Client: I have a 92-residue minibinder for a ryanodine receptor Ryr domain-containing protein.

The target sequence is: MKAAEVNKKWNILREALAQNFDMELPDIKVVLFLIGVQELGQGPKKFSKREKEELMHIATCRLFSSMGFYELEGLDEQGWPHWKLVKAIPNYTLLEQELIMKSLIIDYFQELEVI

The starting design is: MSYRRRLARYFLRFLRDFREVKSYSAFQIRFIVDFYEGEGLEEVAGSGDDSEEARLLRRVYEAGDRAKATEDPEVIERHVEEMIEILEELLR

Predicted starting complex, target first:
């Protein structure tokens, strides 16, 4: 997918999320947080700063799992998922990382039929 | 188990996974180290806590900073091995 197409879909997604959640136009960190909350599956609740960072990490692992880099190993005692790295991730350039992350996020929300 | 020790255990598991798959890219290392420094290891670096646990965590934090400071996979590998050794000692 070309960078221009990815960025167009990215902005459409951000607008859709802002409307759906009645929030300001989200940046990538907020979008990752939302994915993390979805993947945790514990419903709406207040998260500490540290928990929000953990949710963003969980989101990234989940997104890269679609490329075969991570597999879900299981849940801890509090129900939080732990991901295992199972394939070496290439040393992508910063531009490649940005496009890959946006593409994976777009695919994630298309599967959920949000967009 | 304490929050610090839970995170240390997961950090060790990720680092061992890197070793198992031989994955030492700067992108991946920076992402994982930034997360674990931000979740608990950074707190210890700035505290007055002088327990053995805190000293070992400071050493892990310092090794993580060195791993983040380079893009050379061989240098990253050396710092990952250092972090694994320290975390194994802490969690023993």
């Amino acid at each position: 997918m070309k960078a221009a197409e990815v960025n167009k879909k990215w902005n459409i997604l951000r607008e859709a999320l802002a409307q759906n959640f009645d929030m300001e136009l989200p940046d990538i960190k907020v979008v990752l947080f939302l994915i993390g909350v979805q993947e945790l599956g514990q419903g709406p609740k207040k998260f500490s700063k540290r928990e929000k960072e953990e949710l963003m990490h969980i989101a990234t692992c989940r997104l890269f799992s679609s490329m075969g880099f991570y597999e879900l190993e299981g849940l801890d005692e509090q129900g939080w998922p732990h991901w295992k790295l199972v394939k070496a991730i290439p040393n992508y350039t910063l531009l490649e990382q940005e496009l890959i992350m946006k593409s994976l996020i777009i695919d994630y929300f298309q599967e959920l039929e949000v967009i | 188990m304490s929050y610090r020790r839970r995170l240390a255990r997961y950090f060790l598991r990720f680092l061992r996974d890197f070793r198992e798959v031989k994955s030492y890219s700067a992108f991946q290392i920076r992402f994982i180290v930034d997360f674990y420094e931000g979740e608990g290891l950074e707190e210890v670096a700035g505290s007055g806590d002088d327990s053995e646990e805190a000293r070992l965590l400071r050493r892990v934090y310092e090794a993580g900073d060195r791993a983040k400071a380079t893009e050379d996979p061989e240098v990253i590998e050396r710092h990952v091995e250092e972090m694994i050794e320290i975390l194994e000692e802490l969690l023993r």

How does it sit on the target?

Consultant: All the structures and binding effects here are predictions, not measurements. The binder uses mainly its first two helices. Helix 1 lies along the target's strands, where binder R13 forms a salt bridge with target E73, and binder D17 and E20 pair with target K84. In the connecting loop, binder S23 and S25 hydrogen-bond to the backbone of target I89. Helix 2 sets F27, F31 and F35 against the target's helices, and E43 in helix 3 pairs with target R50. This design is our initial baseline.

Client: What does the replacement F35L do in helix 2?

Consultant: By the model, this variant is about as likely to bind as the baseline. Leucine rests against target E53, E54 and H57, just as phenylalanine does, so an aromatic ring seems unnecessary here. Nearby, binder I32 gains contact with target H57, while binder F31 loses target T60. The baseline keeps F35.

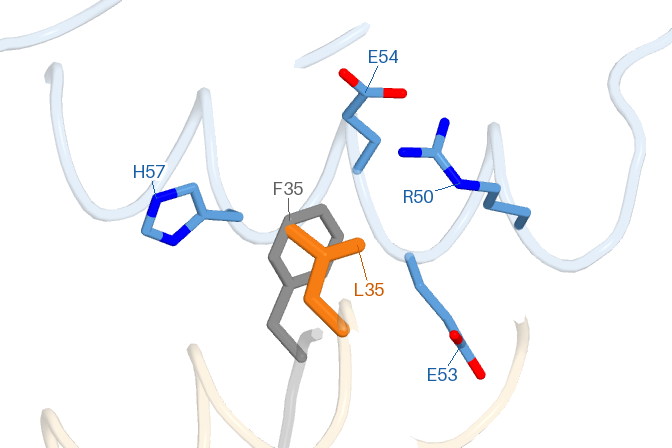
F35L beside target R50, E53, E54 and H57, with the old side chain in gray, the new one in orange and target residues in blue. Throughout, dashed lines are the polar contacts of just the one model drawn; the text follows the consensus of the predictions, so the two can differ.

Client: And Y10L, in helix 1?

Consultant: The predicted chance of binding hardly changes. Tyrosine lies against target H82, but the leucine variant cannot be placed reliably, so I can't say whether that contact survives. Y10 stays.

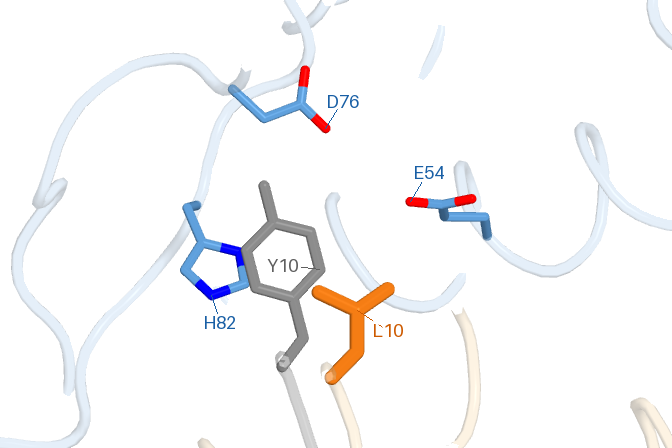
Binder Y10L with target E54, D76 and H82.

Client: What about R6N, a turn earlier?

Consultant: The model makes it less likely to bind. Arginine forms salt bridges with target E54 and D76. The variant's position is uncertain, but a short, neutral asparagine would presumably lack both the reach and the charge to serve those acids.

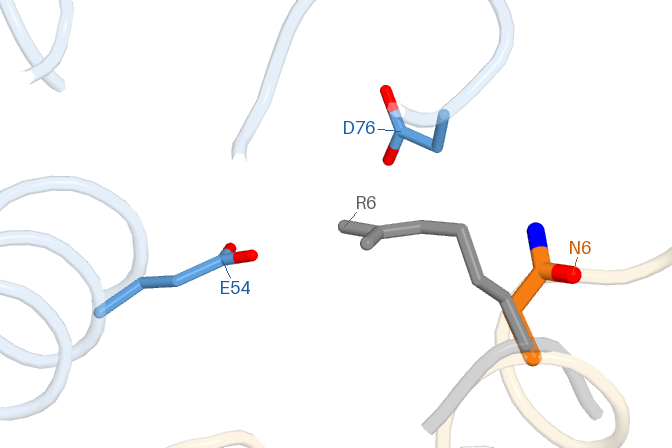
R6N laid onto the baseline's pose, near target E54 and D76.

Client: Back at position 10, how does Y10N fare?

Consultant: Binding is less likely, by the model. There is no dependable picture of what replaces tyrosine's contact with target H82. Since leucine is tolerated and asparagine is not, I infer that a sizeable nonpolar surface matters more here than the ring itself.

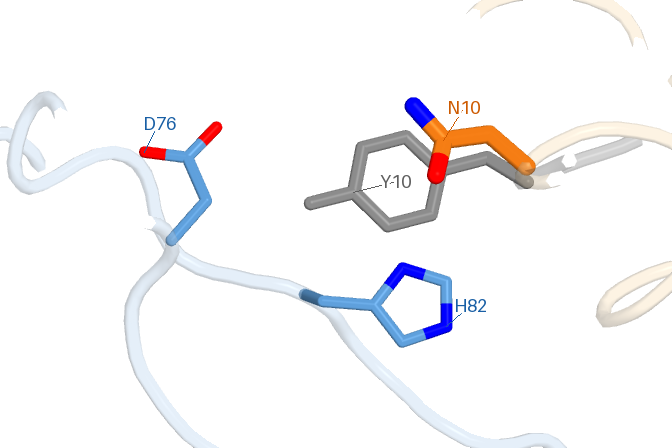
Y10N superimposed on the baseline's pose, with target D76 and H82.

Client: What happens with V21Q, toward the end of helix 1?

Consultant: That variant is predicted to be less likely to bind. Valine nestles against target L85 and V86, where a strand runs into a loop. Glutamine's contacts are unresolved, though its longer, polar side chain is plausibly a poor match for those hydrophobic neighbours.

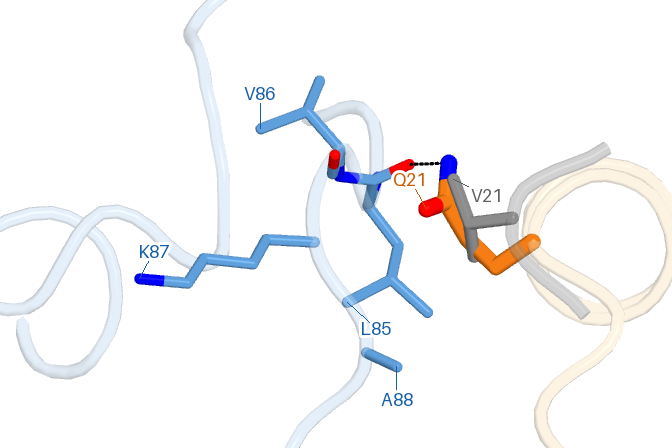
Binder V21Q alongside target L85, V86, K87 and A88.

Client: And S25N, in the connecting loop?

Consultant: It lowers the modelled likelihood of binding. Serine hydrogen-bonds to the backbone of target I89 and touches target N91. Asparagine can form hydrogen bonds too, but a backbone partner offers little freedom to adjust, so the extra length may spoil the geometry. The variant's structure is too uncertain to confirm that.

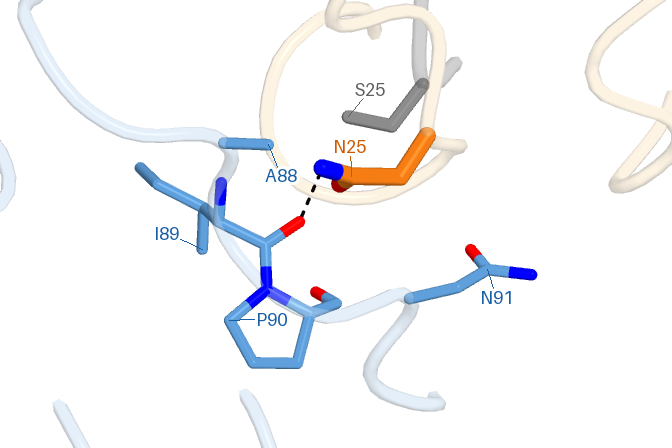
Binder S25N by the target loop residues A88, I89, P90 and N91.

Client: How does Q28M in helix 2 compare?

Consultant: It comes out less likely to bind in the model. Glutamine sits against target L85 and I89, which might seem to suit methionine, yet the variant has no clear placement. Those contacts don't explain the loss, although methionine does give up an amide capable of hydrogen bonding.

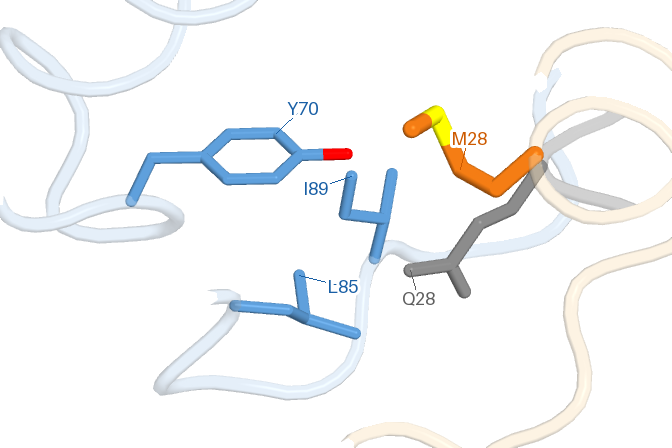
Q28M overlaid on the baseline's pose, among target Y70, L85 and I89.

Client: What does R13N do in helix 1?

Consultant: By the model, binding becomes less likely. Arginine pairs with target E73 and leans on target H82. Where asparagine ends up is unclear, but it cannot form that salt bridge and is probably too short to cover the histidine as well.

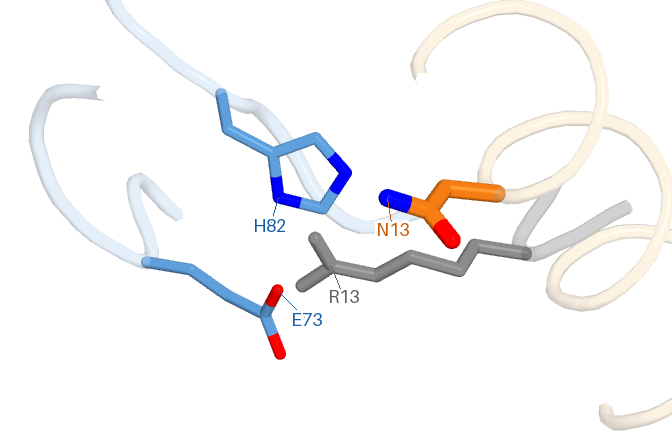
Binder R13N with target E73 and H82.

Client: Returning to position 35, what about F35M?

Consultant: The model finds it about as likely to bind as the baseline. Methionine keeps phenylalanine's contacts with target E54 and H57 but lets go of E53. Hydrogen bonds appear from binder R13 to target H82 and from binder Q28 to target Y70, without a net benefit. Together with leucine, this suggests that several hydrophobic shapes fit here. F35 is retained.

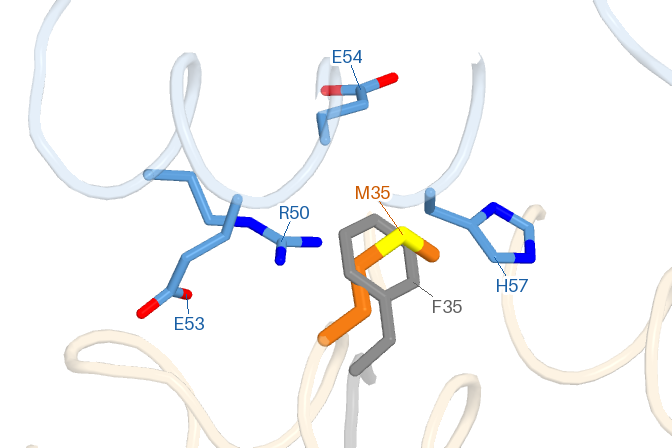
Binder F35M facing target R50, E53, E54 and H57.

Client: And D17Y, in helix 1?

Consultant: This one is less likely to bind, the model says. Aspartate makes both a salt bridge with target K84 and a hydrogen bond to the backbone of target L85. No trustworthy arrangement emerges for tyrosine, which removes the charge and may be too bulky to approach the backbone in the same way.

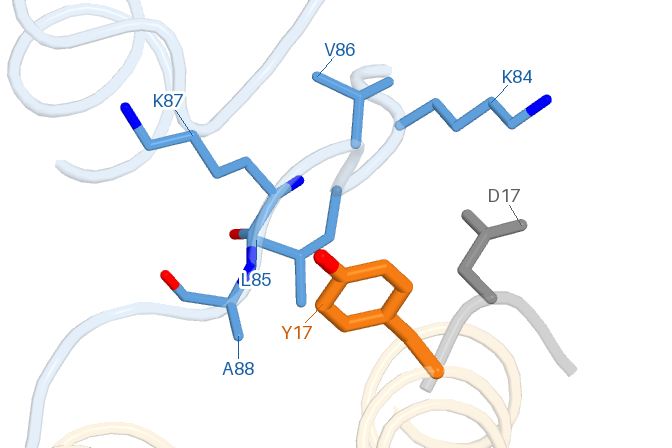
Binder D17Y next to the target stretch from K84 to A88.

Client: What about A26I, at the start of helix 2?

Consultant: The predicted likelihood of binding falls. Alanine only grazes target N91, and the isoleucine variant's placement is unsettled, so the contacts give no clear reason. A larger, beta-branched residue might disturb the beginning of the helix. The starting design is still the baseline.

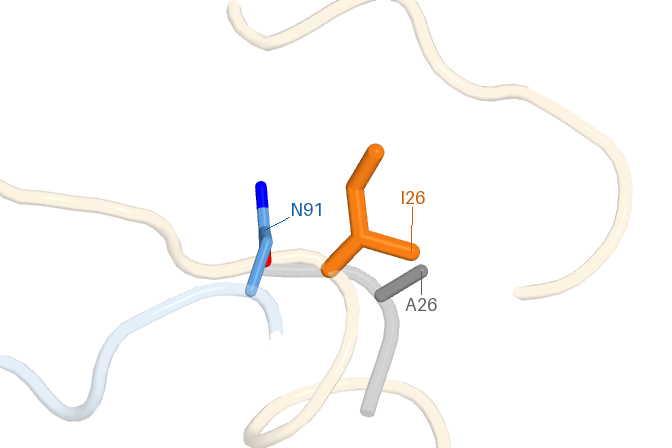
Binder A26I near target N91.

Client: How does F14D, in helix 1, turn out?

Consultant: It is far more likely to bind, by the model, and becomes the baseline. Phenylalanine presses against target H57, Y70, H82 and W83, whereas aspartate just brushes H82. Elsewhere, hydrogen bonds form from binder Y3, R13 and Q28 to target R50, H82 and Y70, respectively. Binder E39 is no longer close to the like-charged target E53, though binder S23 loses its backbone hydrogen bond.

One reading is that the ring crowds this site, and removing it lets the surrounding interface settle. That is tentative, because F35M shows some of the same shifts without a gain. Still, a residue with many contacts is not necessarily helping.

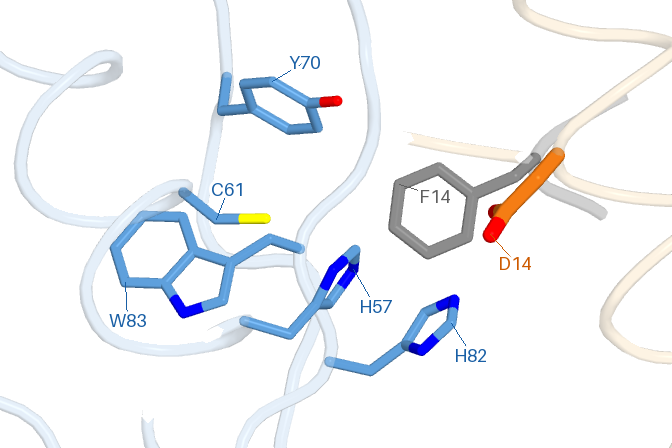
Binder F14D amid target H57, C61, Y70, H82 and W83.

Client: With F14D carried forward, what does G38Q do in helix 2?

Consultant: It leaves the modelled chance of binding essentially unchanged. Glycine scarcely reaches target R50, while glutamine lies against target E53. There appears to be room for a side chain but little reward for this one, so G38 remains.

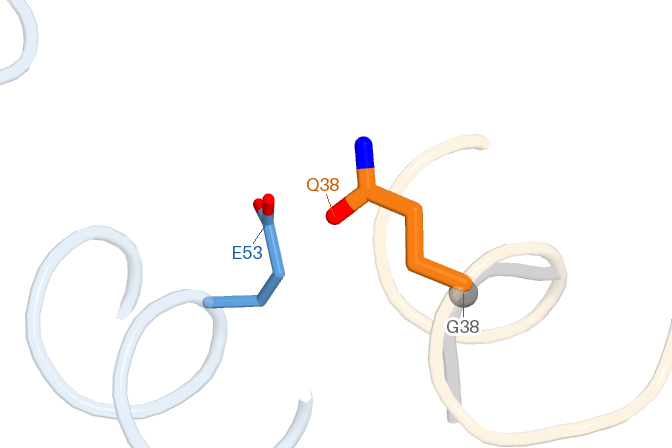
Binder G38Q with target E53.

Client: And E71D, in a later loop of the binder?

Consultant: Binding is far less likely in the model. In the current baseline, binder E71 hydrogen-bonds to target N91. Aspartate has the same charge but is one methylene shorter, which points to reach as the issue. That remains an inference, since the variant cannot be positioned with confidence.

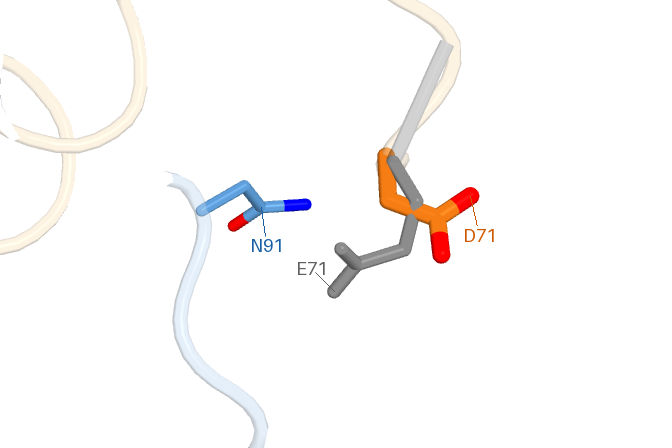
E71D laid over the baseline's pose, beside target N91.

Client: What comes of F18Y in helix 1?

Consultant: The variant and the baseline are about equally likely to bind, by the model. Either ring rests on target L85, and the added hydroxyl gains no hydrogen bond to the target. The replacement is not carried forward.

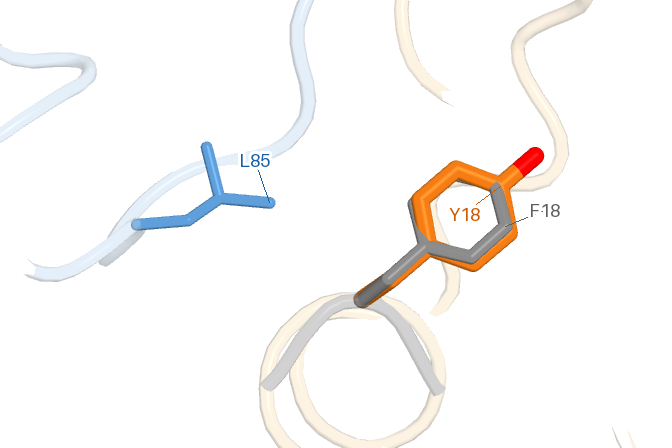
Binder F18Y next to target L85.

Client: What about S23F, in the loop after helix 1?

Consultant: The model rates it far less likely to bind. Serine and phenylalanine both touch target A88, but in the variant binder S25 loses its contact with target N91. The large ring may distort a loop that needs to lie close to the target, although that modest change in contacts doesn't fully explain so large a drop.

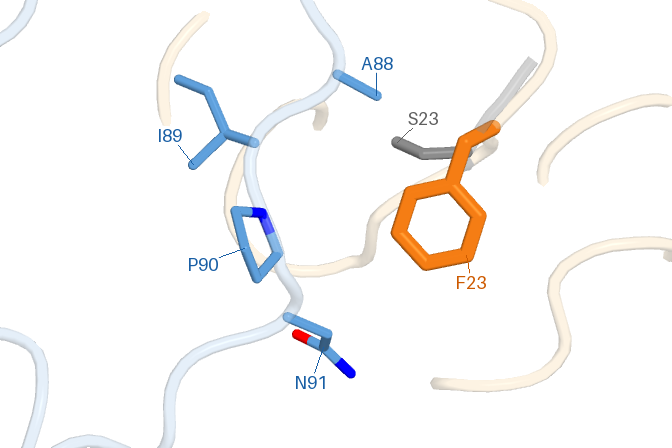
Binder S23F alongside target A88, I89, P90 and N91.

Client: How does F31M fare, in the middle of helix 2?

Consultant: Its predicted likelihood of binding is far lower. In the baseline, phenylalanine fits among target H57, T60, C61 and Y70. Methionine leaves all of them and meets target F64 instead, while binder F27 picks up target Y92. This site seems to need a broad, rigid ring, which a thin, flexible chain cannot imitate even though it is hydrophobic.

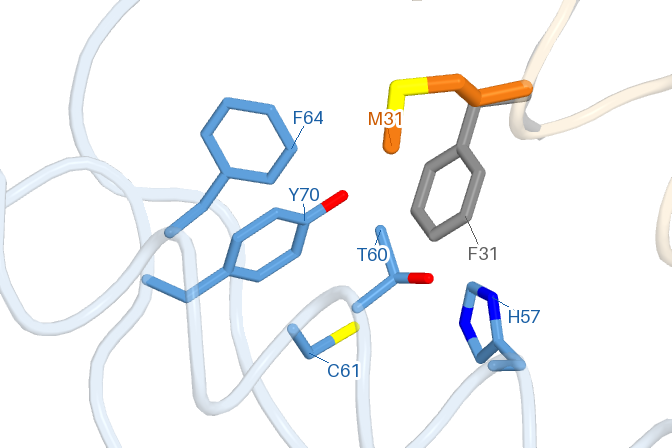
Binder F31M among target H57, T60, C61, F64 and Y70.

Client: And F27L, a turn earlier?

Consultant: By the model, it is less likely to bind. Phenylalanine contacts target F64, I89 and Q97, and its backbone hydrogen-bonds to target N91. Leucine retains only Q97. The ring probably spans the gap between the target's helices and its loop in a way the smaller side chain cannot.

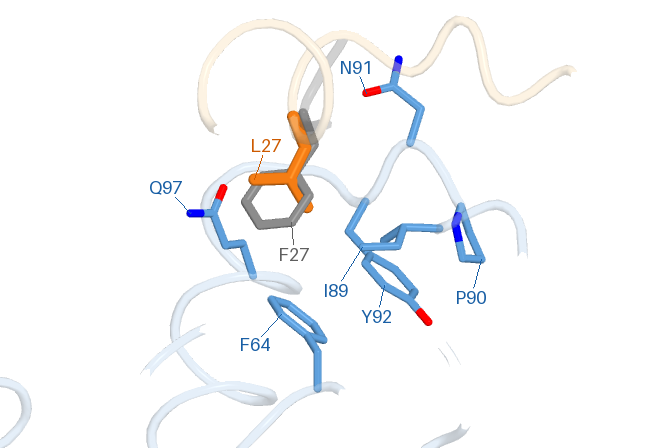
Binder F27L with target F64, Q97 and the stretch from I89 to Y92.

Client: What does E39M do, further along helix 2?

Consultant: It makes binding far more likely in the model, and joins F14D in the baseline. Glutamate lies against target R50 but also sits near the negative charge of target E54. Methionine rests against both, and its backbone hydrogen-bonds to R50. Relief of repulsion, along with packing on the carbon portions of those charged side chains, is a plausible explanation.

Other contacts shift too. Binder Q28 trades its hydrogen bond with target Y70 for one to the backbone of target I89, and binder Y3 and R13 lose theirs to target R50 and H82. The hydrogen bonds that arrive with F14D therefore seem dispensable here.

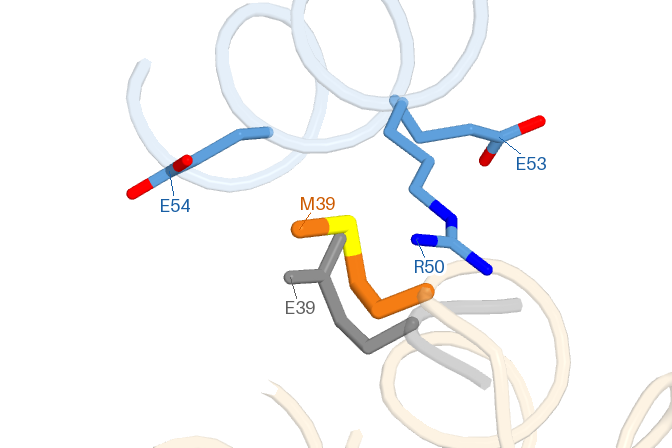
Binder E39M facing target R50, E53 and E54.

Client: Which design is best overall?

Consultant: F14D+E39M. By the model, it is far more likely to bind than the starting design, and its interface is predicted with confidence.

Its sequence is: MSYRRRLARYFLRDLRDFREVKSYSAFQIRFIVDFYEGMGLEEVAGSGDDSEEARLLRRVYEAGDRAKATEDPEVIERHVEEMIEILEELLR

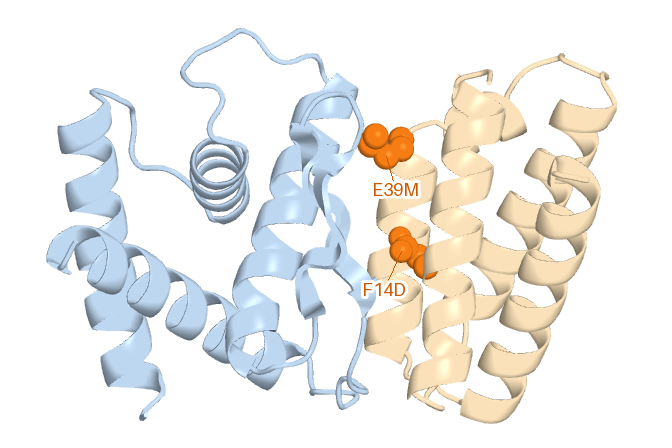
The whole complex, with the target in pale blue, the binder in pale orange and the side chains of F14D+E39M as orange spheres.

Client: So what does this target want from a binder?

Consultant: The predictions favor aromatic rings at binder positions 27 and especially 31, seated against the target's helices. Position 35 is more forgiving, accepting phenylalanine, leucine or methionine. At 39 they favor methionine over an acid, which would sit close to target E54.

Along helix 1, they favor charges matched to the target: binder R13 for target E73, and binder D17 for target K84. Arginine also beats asparagine at binder position 6 in the starting design, though its salt bridges are absent from the final interface. Binder position 10 takes tyrosine or leucine, 18 takes phenylalanine or tyrosine, and 21 prefers valine to glutamine. At 14, aspartate is strongly preferred to phenylalanine, but whether for its size or its charge is unresolved.

Around the target loop from A88 to N91, the predictions favor a precise fit from the binder: small residues at 23, 25 and 26, glutamine at 28, and glutamate's full reach at 71. They argue against adding bulk beside that loop, shortening the polar side chains that reach the target, or giving up the rings at 27 and 31.